# Mutating a minibinder against Flavobacterium protein disulfide-isomerase

The target is protein disulfide-isomerase from Flavobacterium.

Target sequence: MIKKLLLSLSLLFIMSMHSQVVNWNNDISTAITASNKDKKPMLILFTDSNTSKGALNAQILNTLDFALWSRDNVILVKLDLTDDSSNEYLTRNLSLKKAFGVQELPEICFSKAGIRKEKITYQLIGKTGYKPGGVKSWITDATEILNRQQE

Starting minibinder: SELLKILKSIAKNAKDGEEVEFVYEGIEYIALVYKVKTKKGKELYVVLAYEKNDPDREIQFMIVIEEKDGEFEPVEDKEDYKEAREKAREKYQ

Co-folded model of the target and the binder:
Amino acid sequence: MIKKLLLSLSLLFIMSMHSQVVNWNNDISTAITASNKDKKPMLILFTDSNTSKGALNAQILNTLDFALWSRDNVILVKLDLTDDSSNEYLTRNLSLKKAFGVQELPEICFSKAGIRKEKITYQLIGKTGYKPGGVKSWITDATEILNRQQE
Amino acid sequence: SELLKILKSIAKNAKDGEEVEFVYEGIEYIALVYKVKTKKGKELYVVLAYEKNDPDREIQFMIVIEEKDGEFEPVEDKEDYKEAREKAREKYQ
């Protein structure tokens, strides 16, 4: 009886984990719309095919803790800088990399954006990247960055 | 993606140098199609787009399309891609 209940709860948990797949926007415009609608800042990941498999991805971004935290706290957008003929966003992503002062990949920018007089304006909150110490420590630091806007 | 579908359709239907308006994610864009020829004689279609209301006409999207047997797809050859992109940027000035 208890074993069947634990198995059923485990199956429900596994099904819930599948429904929590992290959704990265590939287009900054889509992310801005969602960010304004949900009143959440964007987590903007600058990356490419050479850097997307590194420690930031493996130890932070591909974790359950990050998936749960990001769902509640940010709008995710991945700005791919791979110079590939099928990357229709490359030109704008390169301009954004320059505008945000991103020097090395991968890098994360926390930002808001607004539209004033037909122009998108970005409000950079802070930057971060890979840090050793595990995802929970990383989330604590990221949350602190996001909260520094308050007095 | 929906954006790639739009850009491929513009490459197929627009005349060289024609301005084509489209809407994507609630924003109005102007697309331009340039037919460019590579050094080796291959003809390619460069589709670029800027926001309609951007006085600086900053390019937001650029893709290089090759027609093969009636199909309009992103060019596969990296040298052709880079050459066509550079030629279109020169024309856009």

Every structure and binding change described here is a computer prediction, not an experimental observation.

## 1. Does I63R improve recognition of the target?

Result: No, predicted recognition worsens, so the starting design remains the template, the best so far on which each design is built.

On the binder's fourth strand, Ile63 rests against Ser86 and Glu88 in a target loop. Arginine keeps touching Glu88 and hydrogen-bonds to the backbone of target Ser85, but forms no salt bridge. Binder Pro74 also loses target Ser86, and binder Tyr81 loses its hydrogen bond to target Asp83. These losses may outweigh the new bond.

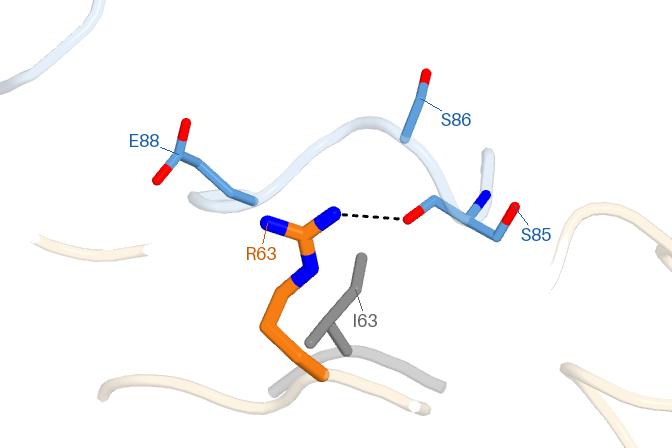
I63R beside target Ser85, Ser86 and Glu88, with the old side chain in gray, the new one in orange and target residues in blue. Each close-up shows one of several predicted models, with close polar atoms joined by dashes; the description keeps to bonds found in a majority of the models.

## 2. Would I63L with Y81R strengthen the binder's grip?

Result: Yes, the modelled grip strengthens, and this design becomes the template.

Tyr81, on the binder's second helix, hydrogen-bonds to target Asp83 and lies against Asp84 and Ser85. Arginine keeps that packing, forms a salt bridge with Asp83 and hydrogen-bonds to its backbone. Leu63 gives up isoleucine's contacts and only grazes target Ser85. Nearby, binder Lys78 meets target Asp83, Pro74 shifts from target Ser86 to Ser85, and Val75 loses its backbone hydrogen bond to Ser85. A positive charge plausibly suits this acidic loop, though neither mutation is tested alone.

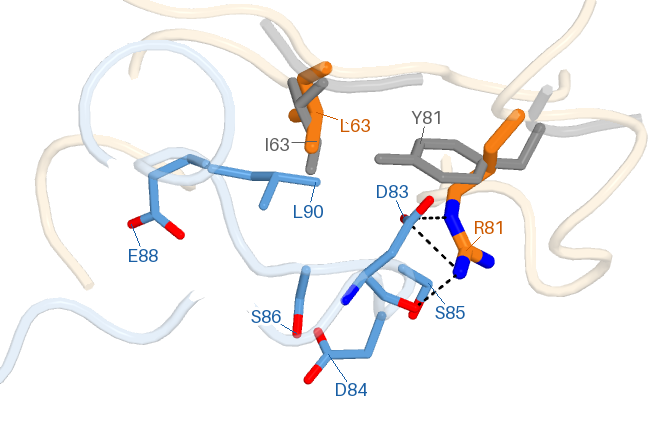
Y81R and I63L with target Asp83, Asp84, Ser85, Ser86, Glu88 and Leu90.

## 3. If the binder carried F61E, would it bind more strongly?

Result: No, it is predicted to bind far more weakly, and the template stays.

Phe61, on the binder's fourth strand, sits against Tyr89 and Arg92 of a target helix. Glutamate could in principle pair with that arginine, yet the model finds no reliable placement for this binder. The broad, nonpolar ring probably supplies packing that a charge cannot replace.

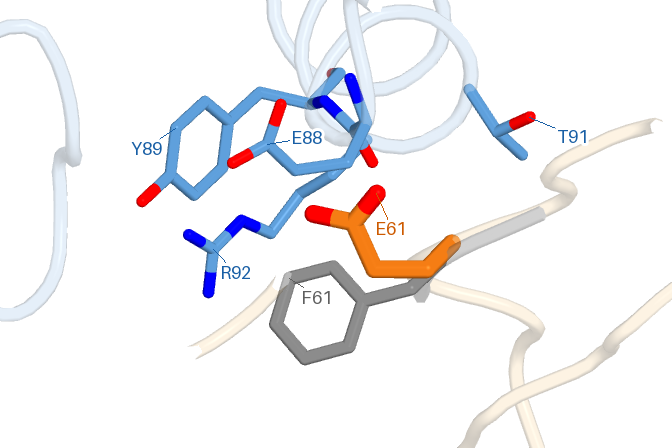
F61E laid onto the template's pose, near target Glu88, Tyr89, Thr91 and Arg92.

## 4. Does F61N qualify as a binding upgrade?

Result: It doesn't; predicted binding drops sharply, and Phe61 is kept.

Asparagine is neutral, but it too leaves the binding arrangement uncertain. Glutamate's charge is therefore unlikely to be the whole problem. Both polar replacements remove the ring that lies against target Tyr89 and Arg92.

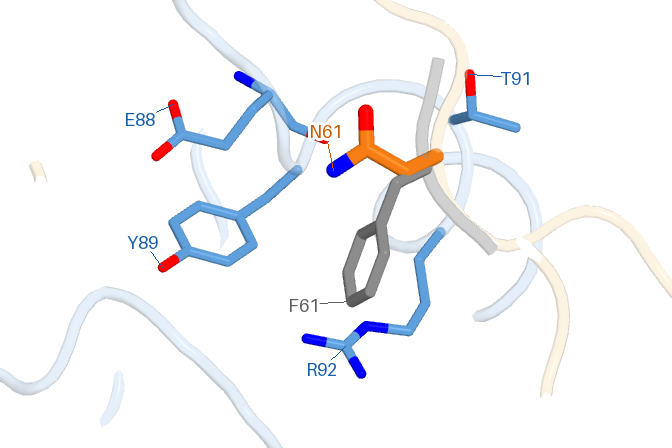
F61N overlaid on the template's pose, with target Glu88, Tyr89, Thr91 and Arg92.

## 5. Does L4A give better recognition of the target?

Result: No, computed recognition worsens, so Leu4 stays.

Leu4, in the binder's first helix, hydrogen-bonds through its backbone to target Glu88. Alanine has the same backbone atoms but hardly reaches Glu88, and a new contact between binder Ile27 and target Ile120 does not compensate. The larger side chain may help hold the helix in position.

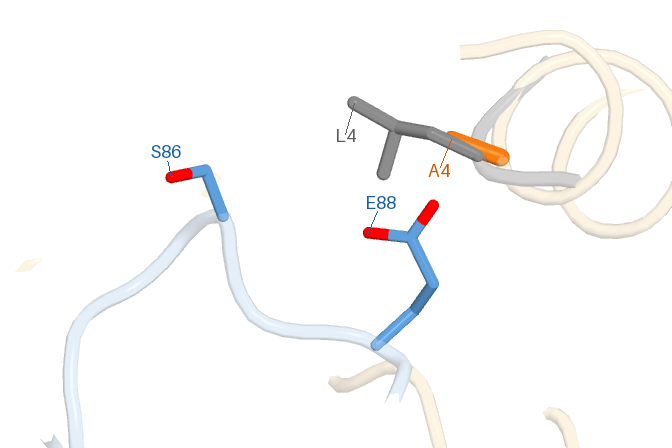
L4A near target Ser86 and Glu88.

## 6. Would Q60K with K82R tighten the binder's hold?

Result: No, predicted binding stays roughly where it was, and neither mutation is carried forward.

Gln60, on the binder's fourth strand, makes a backbone-to-backbone hydrogen bond with target Arg92, which lysine preserves. Lys82, on the second helix, only brushes target Asp83, and arginine there finds no lasting partner. Neither side chain appears to contribute much directly.

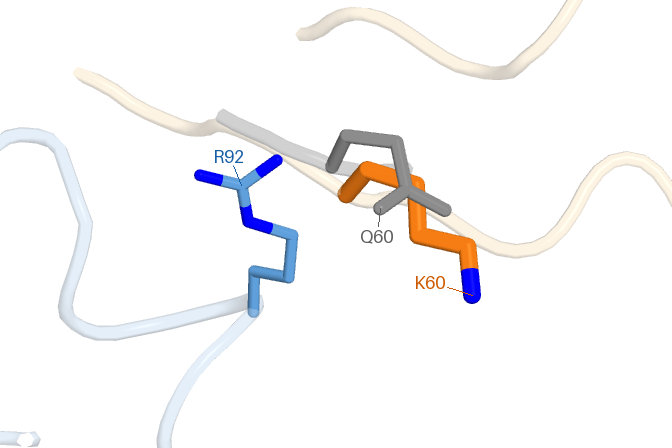
Q60K beside target Arg92.

## 7. With Y24F and R81N, would binding get stronger?

Result: No, it is expected to weaken greatly, and the template is unchanged.

Tyr24, on the binder's first strand, hydrogen-bonds to target Asp27 and Tyr89, and phenylalanine lacks its hydroxyl. Asparagine at binder position 81 lacks the charge and reach behind the salt bridge to target Asp83. No dependable pose emerges, and the damage cannot be assigned to either mutation alone.

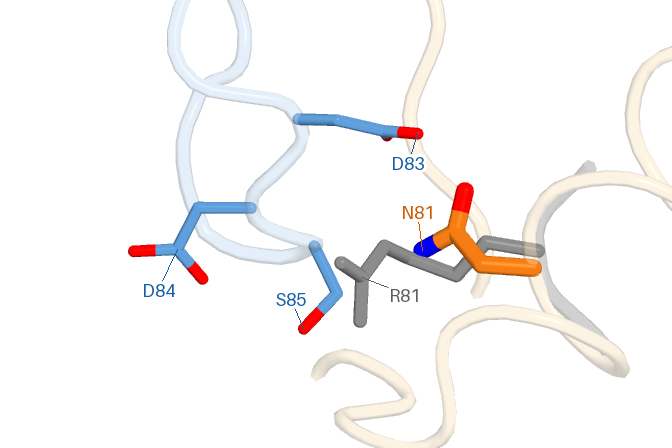
R81N with target Asp83, Asp84 and Ser85.

## 8. On a budget for improvements only, does E76D with R85H qualify?

Result: It doesn't; modelled binding goes down, and both mutations are dropped.

In a binder loop, Glu76 scarcely touches target Ser85, whereas the shorter aspartate hydrogen-bonds to it. On the second helix, binder Arg85 forms a salt bridge with target Asp83, while the shorter, mostly neutral histidine makes no steady contact. The lost bridge is the likelier cause, though the mutations come together.

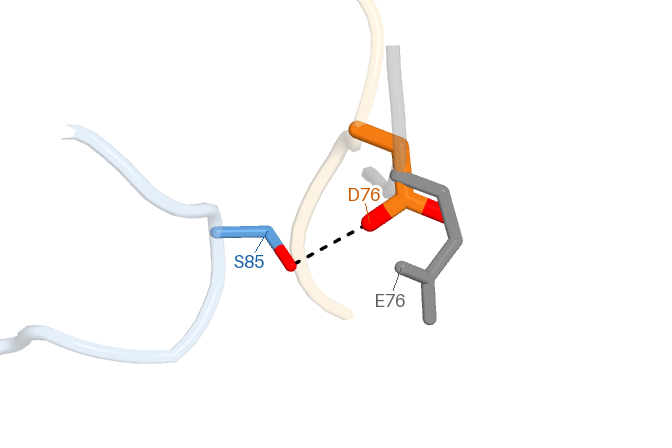
E76D next to target Ser85.

## 9. Does Y24I confer improved recognition?

Result: No, predicted recognition is about the same, and the template keeps Tyr24.

Isoleucine gives up the hydrogen bonds to target Asp27 and Tyr89 and only skims Asp27, while binder Leu63 gains contact with target Glu88. Tyrosine's bonds thus seem dispensable here. That casts suspicion on R81N in design 7, although phenylalanine need not behave like isoleucine.

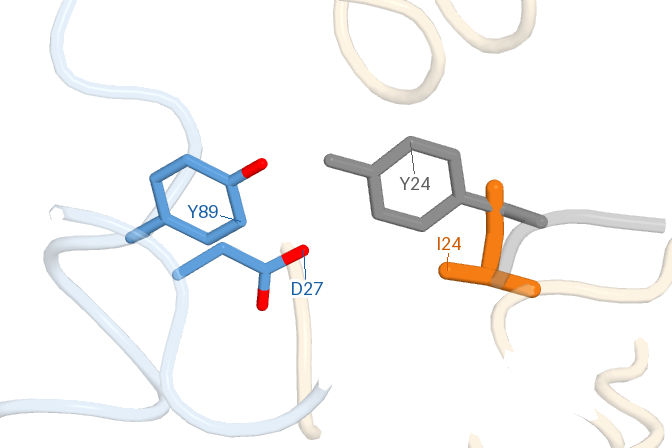
Y24I with target Asp27 and Tyr89.

## 10. Would N53F strengthen the grip on the target?

Result: No, it weakens the computed grip, so Asn53 remains.

In the template, this binder loop residue hydrogen-bonds to target Glu118. Phenylalanine merely leans against the glutamate. A nonpolar ring is probably a poorer neighbour for a carboxylate than an amide that can donate a hydrogen bond.

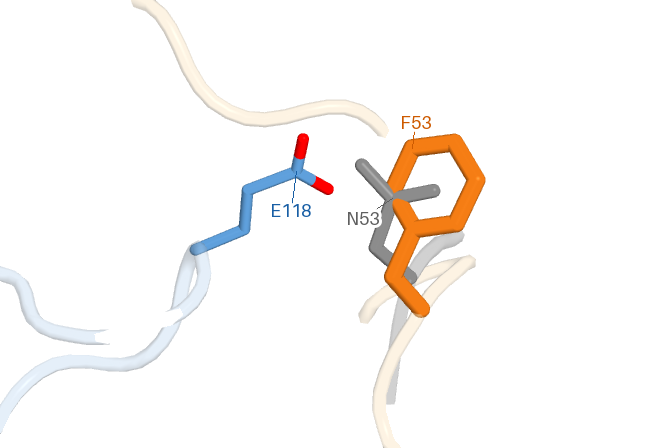
N53F beside target Glu118.

## 11. If the binder carried R85Y, would its binding strengthen?

Result: No, the prediction is much weaker binding, and Arg85 is retained.

Tyrosine cannot reproduce the salt bridge to target Asp83, and the model no longer settles on a pose. Because this mutation comes alone, it shows that binder Arg85 matters, probably through its charge and reach. Tyrosine's bulk may add to the harm.

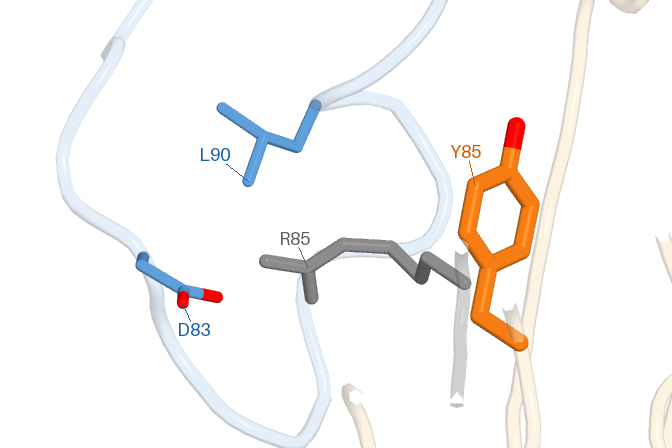
R85Y near target Asp83 and Leu90.

## 12. Does V75Q with R85H make the cut for better binding?

Result: It doesn't; predicted binding falls, and the template stands.

Binder loop position 75 barely reaches target Ser85 as either valine or glutamine. His85 again loses the salt bridge to target Asp83, while binder Ile27 picks up target Ile120. R85H is never isolated, but its presence in two poorer designs fits a need for arginine here.

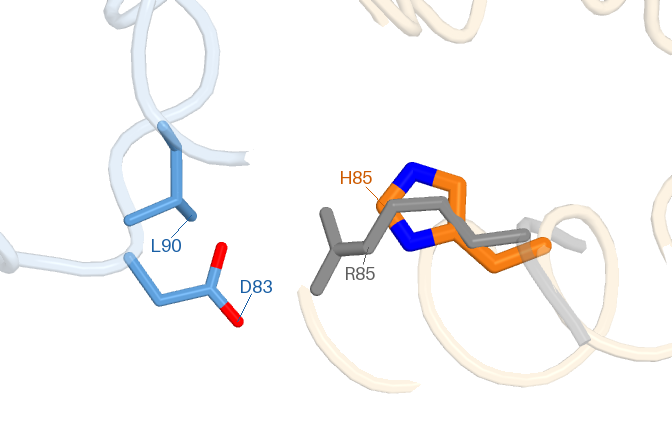
R85H with target Asp83 and Leu90.

## 13. Do I27R and R81Q improve target recognition?

Result: No, modelled recognition is far worse, and neither is adopted.

Ile27, on the binder's second strand, only grazes target Ser29, and arginine puts a long, charged group in its place. Gln81 removes the charge that pairs with target Asp83. The binder cannot be placed reliably. Either mutation could be responsible, though the outcome echoes the other design that replaces Arg81 with a neutral amide.

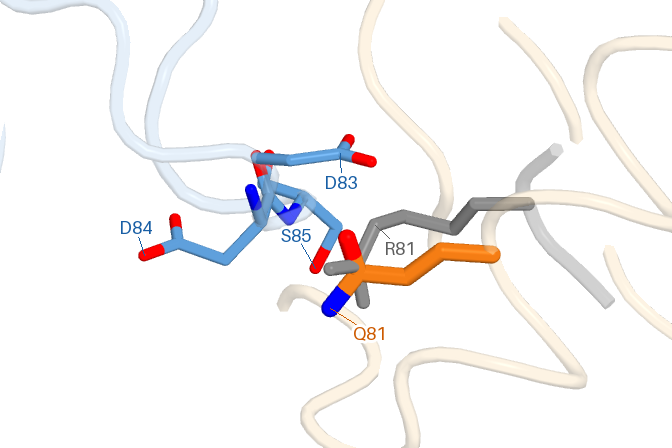
R81Q near target Asp83, Asp84 and Ser85.

## 14. Would E76Q give the binder a firmer hold?

Result: No, the predicted hold barely changes, so Glu76 stays.

Glutamine turns a glancing contact with target Ser85 into a hydrogen bond, as aspartate does in design 8. A bond at this binder loop position seems to be worth little, perhaps because water serves the serine just as well.

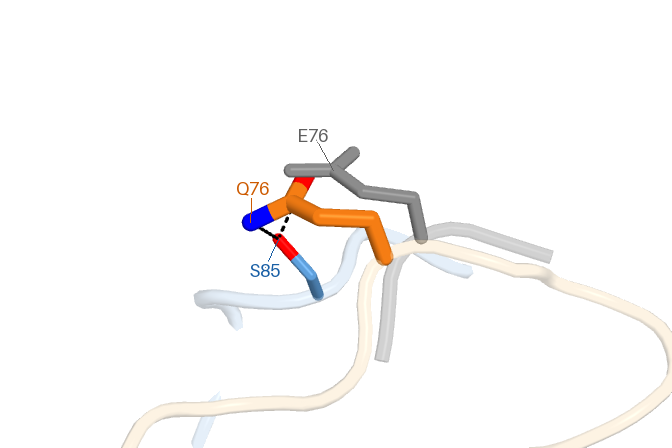
E76Q beside target Ser85.

## 15. With E25H, would the binder bind more tightly?

Result: Yes, it is predicted to bind more tightly, and this design becomes the template.

Glu25, in a binder loop, touches target Ser29 and hydrogen-bonds to Thr30, but sits close to the like charge of Asp27. Histidine removes that negative charge, packs against Ser29 and Thr30, and hydrogen-bonds to target Thr33. Relief of repulsion is a likely reason for the gain.

Other contacts shift too. Binder Tyr24 gains target Ser29 and Ile27 gains target Ile115 and Ile120, while Tyr24 and Phe61 lose their contacts with target Tyr89.

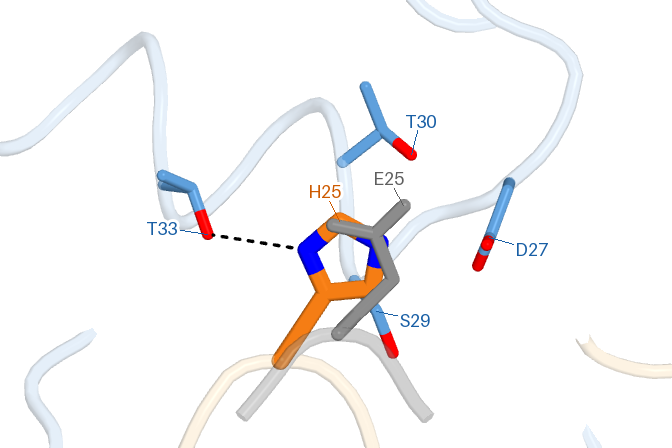
E25H with target Asp27, Ser29, Thr30 and Thr33.

## 16. Does L3M qualify as an improvement in binding?

Result: It doesn't; computed binding declines, and Leu3 is kept.

On the binder's first helix, leucine and methionine both lie against target Glu88 and Tyr89. Binder Leu4 even regains its backbone hydrogen bond to Glu88, and Phe61 its contact with Tyr89. The contacts do not explain the decline.

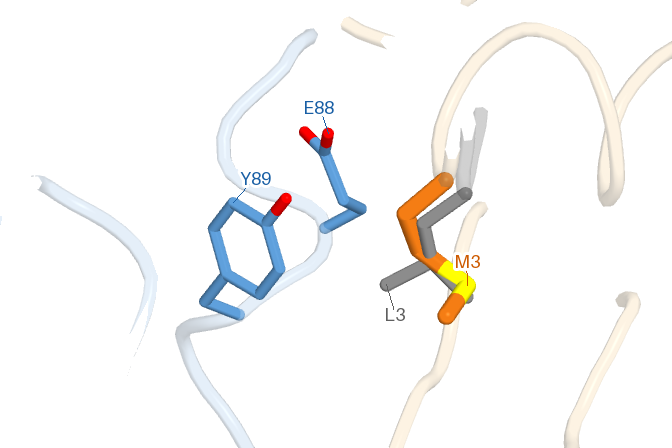
L3M against target Glu88 and Tyr89.

## 17. Does Y24H improve recognition of the target?

Result: Yes, predicted recognition improves, and the mutation joins the template.

Binder Tyr24 now hydrogen-bonds to target Asp27 and rests against Asp27 and Ser29. Histidine loses that packing but hydrogen-bonds to both Asp27 and Tyr89. Neighbouring His25 trades packing on target Ser29 and Thr30 for packing and a hydrogen bond with Asp27. Binder Leu4 recovers its backbone bond to target Glu88, while Ile27 loses target Ile115.

Since isoleucine at position 24 costs little in the earlier template, the gain may reflect how the two compact, polar rings fit together around Asp27.

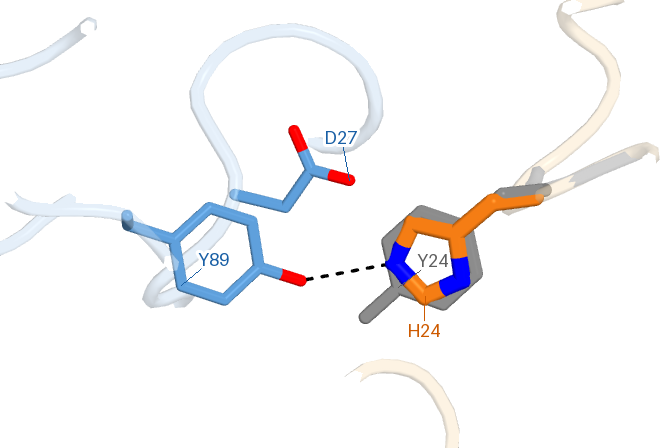
Y24H with target Asp27 and Tyr89, the old binder laid onto the new pose.

## The best design and what the target wants

Design 17 is the best overall, carrying Y24H, E25H, I63L and Y81R. It is predicted to bind far better than the starting design, with a confidently modelled interface.

Final sequence: SELLKILKSIAKNAKDGEEVEFVHHGIEYIALVYKVKTKKGKELYVVLAYEKNDPDREIQFMLVIEEKDGEFEPVEDKEDRKEAREKAREKYQ

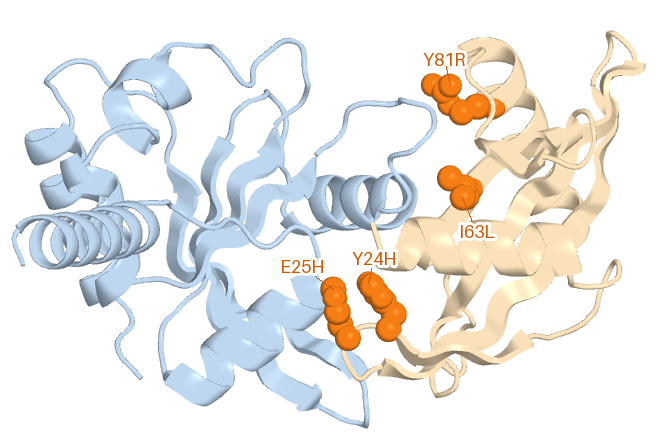
The whole final complex, with the target in pale blue, the binder in pale orange and side chains that differ from the start as orange spheres.

The predictions favor long, positive side chains facing the target's acidic loop. Binder Arg81 and Arg85 both form salt bridges with target Asp83, with Lys78 alongside. The evidence is most direct for Arg85, since position 81 is only ever changed together with another.

At the target helix, they favor nonpolar packing: binder Phe61 against Tyr89 and Arg92, and Leu3 against Tyr89 and the adjacent Glu88. Leucine is also preferred to alanine at binder position 4, whose backbone bonds to Glu88.

Around target Asp27, they favor histidines at binder positions 24 and 25, which also hydrogen-bond to target Tyr89 and Thr30, respectively. Binder position 53 does better with polar asparagine than with phenylalanine.

The models argue against an acid at binder position 25, glutamate or asparagine at 61, arginine at 63, methionine at 3, and giving up either arginine facing target Asp83. An extra hydrogen bond to target Ser85 offers little predicted benefit by itself.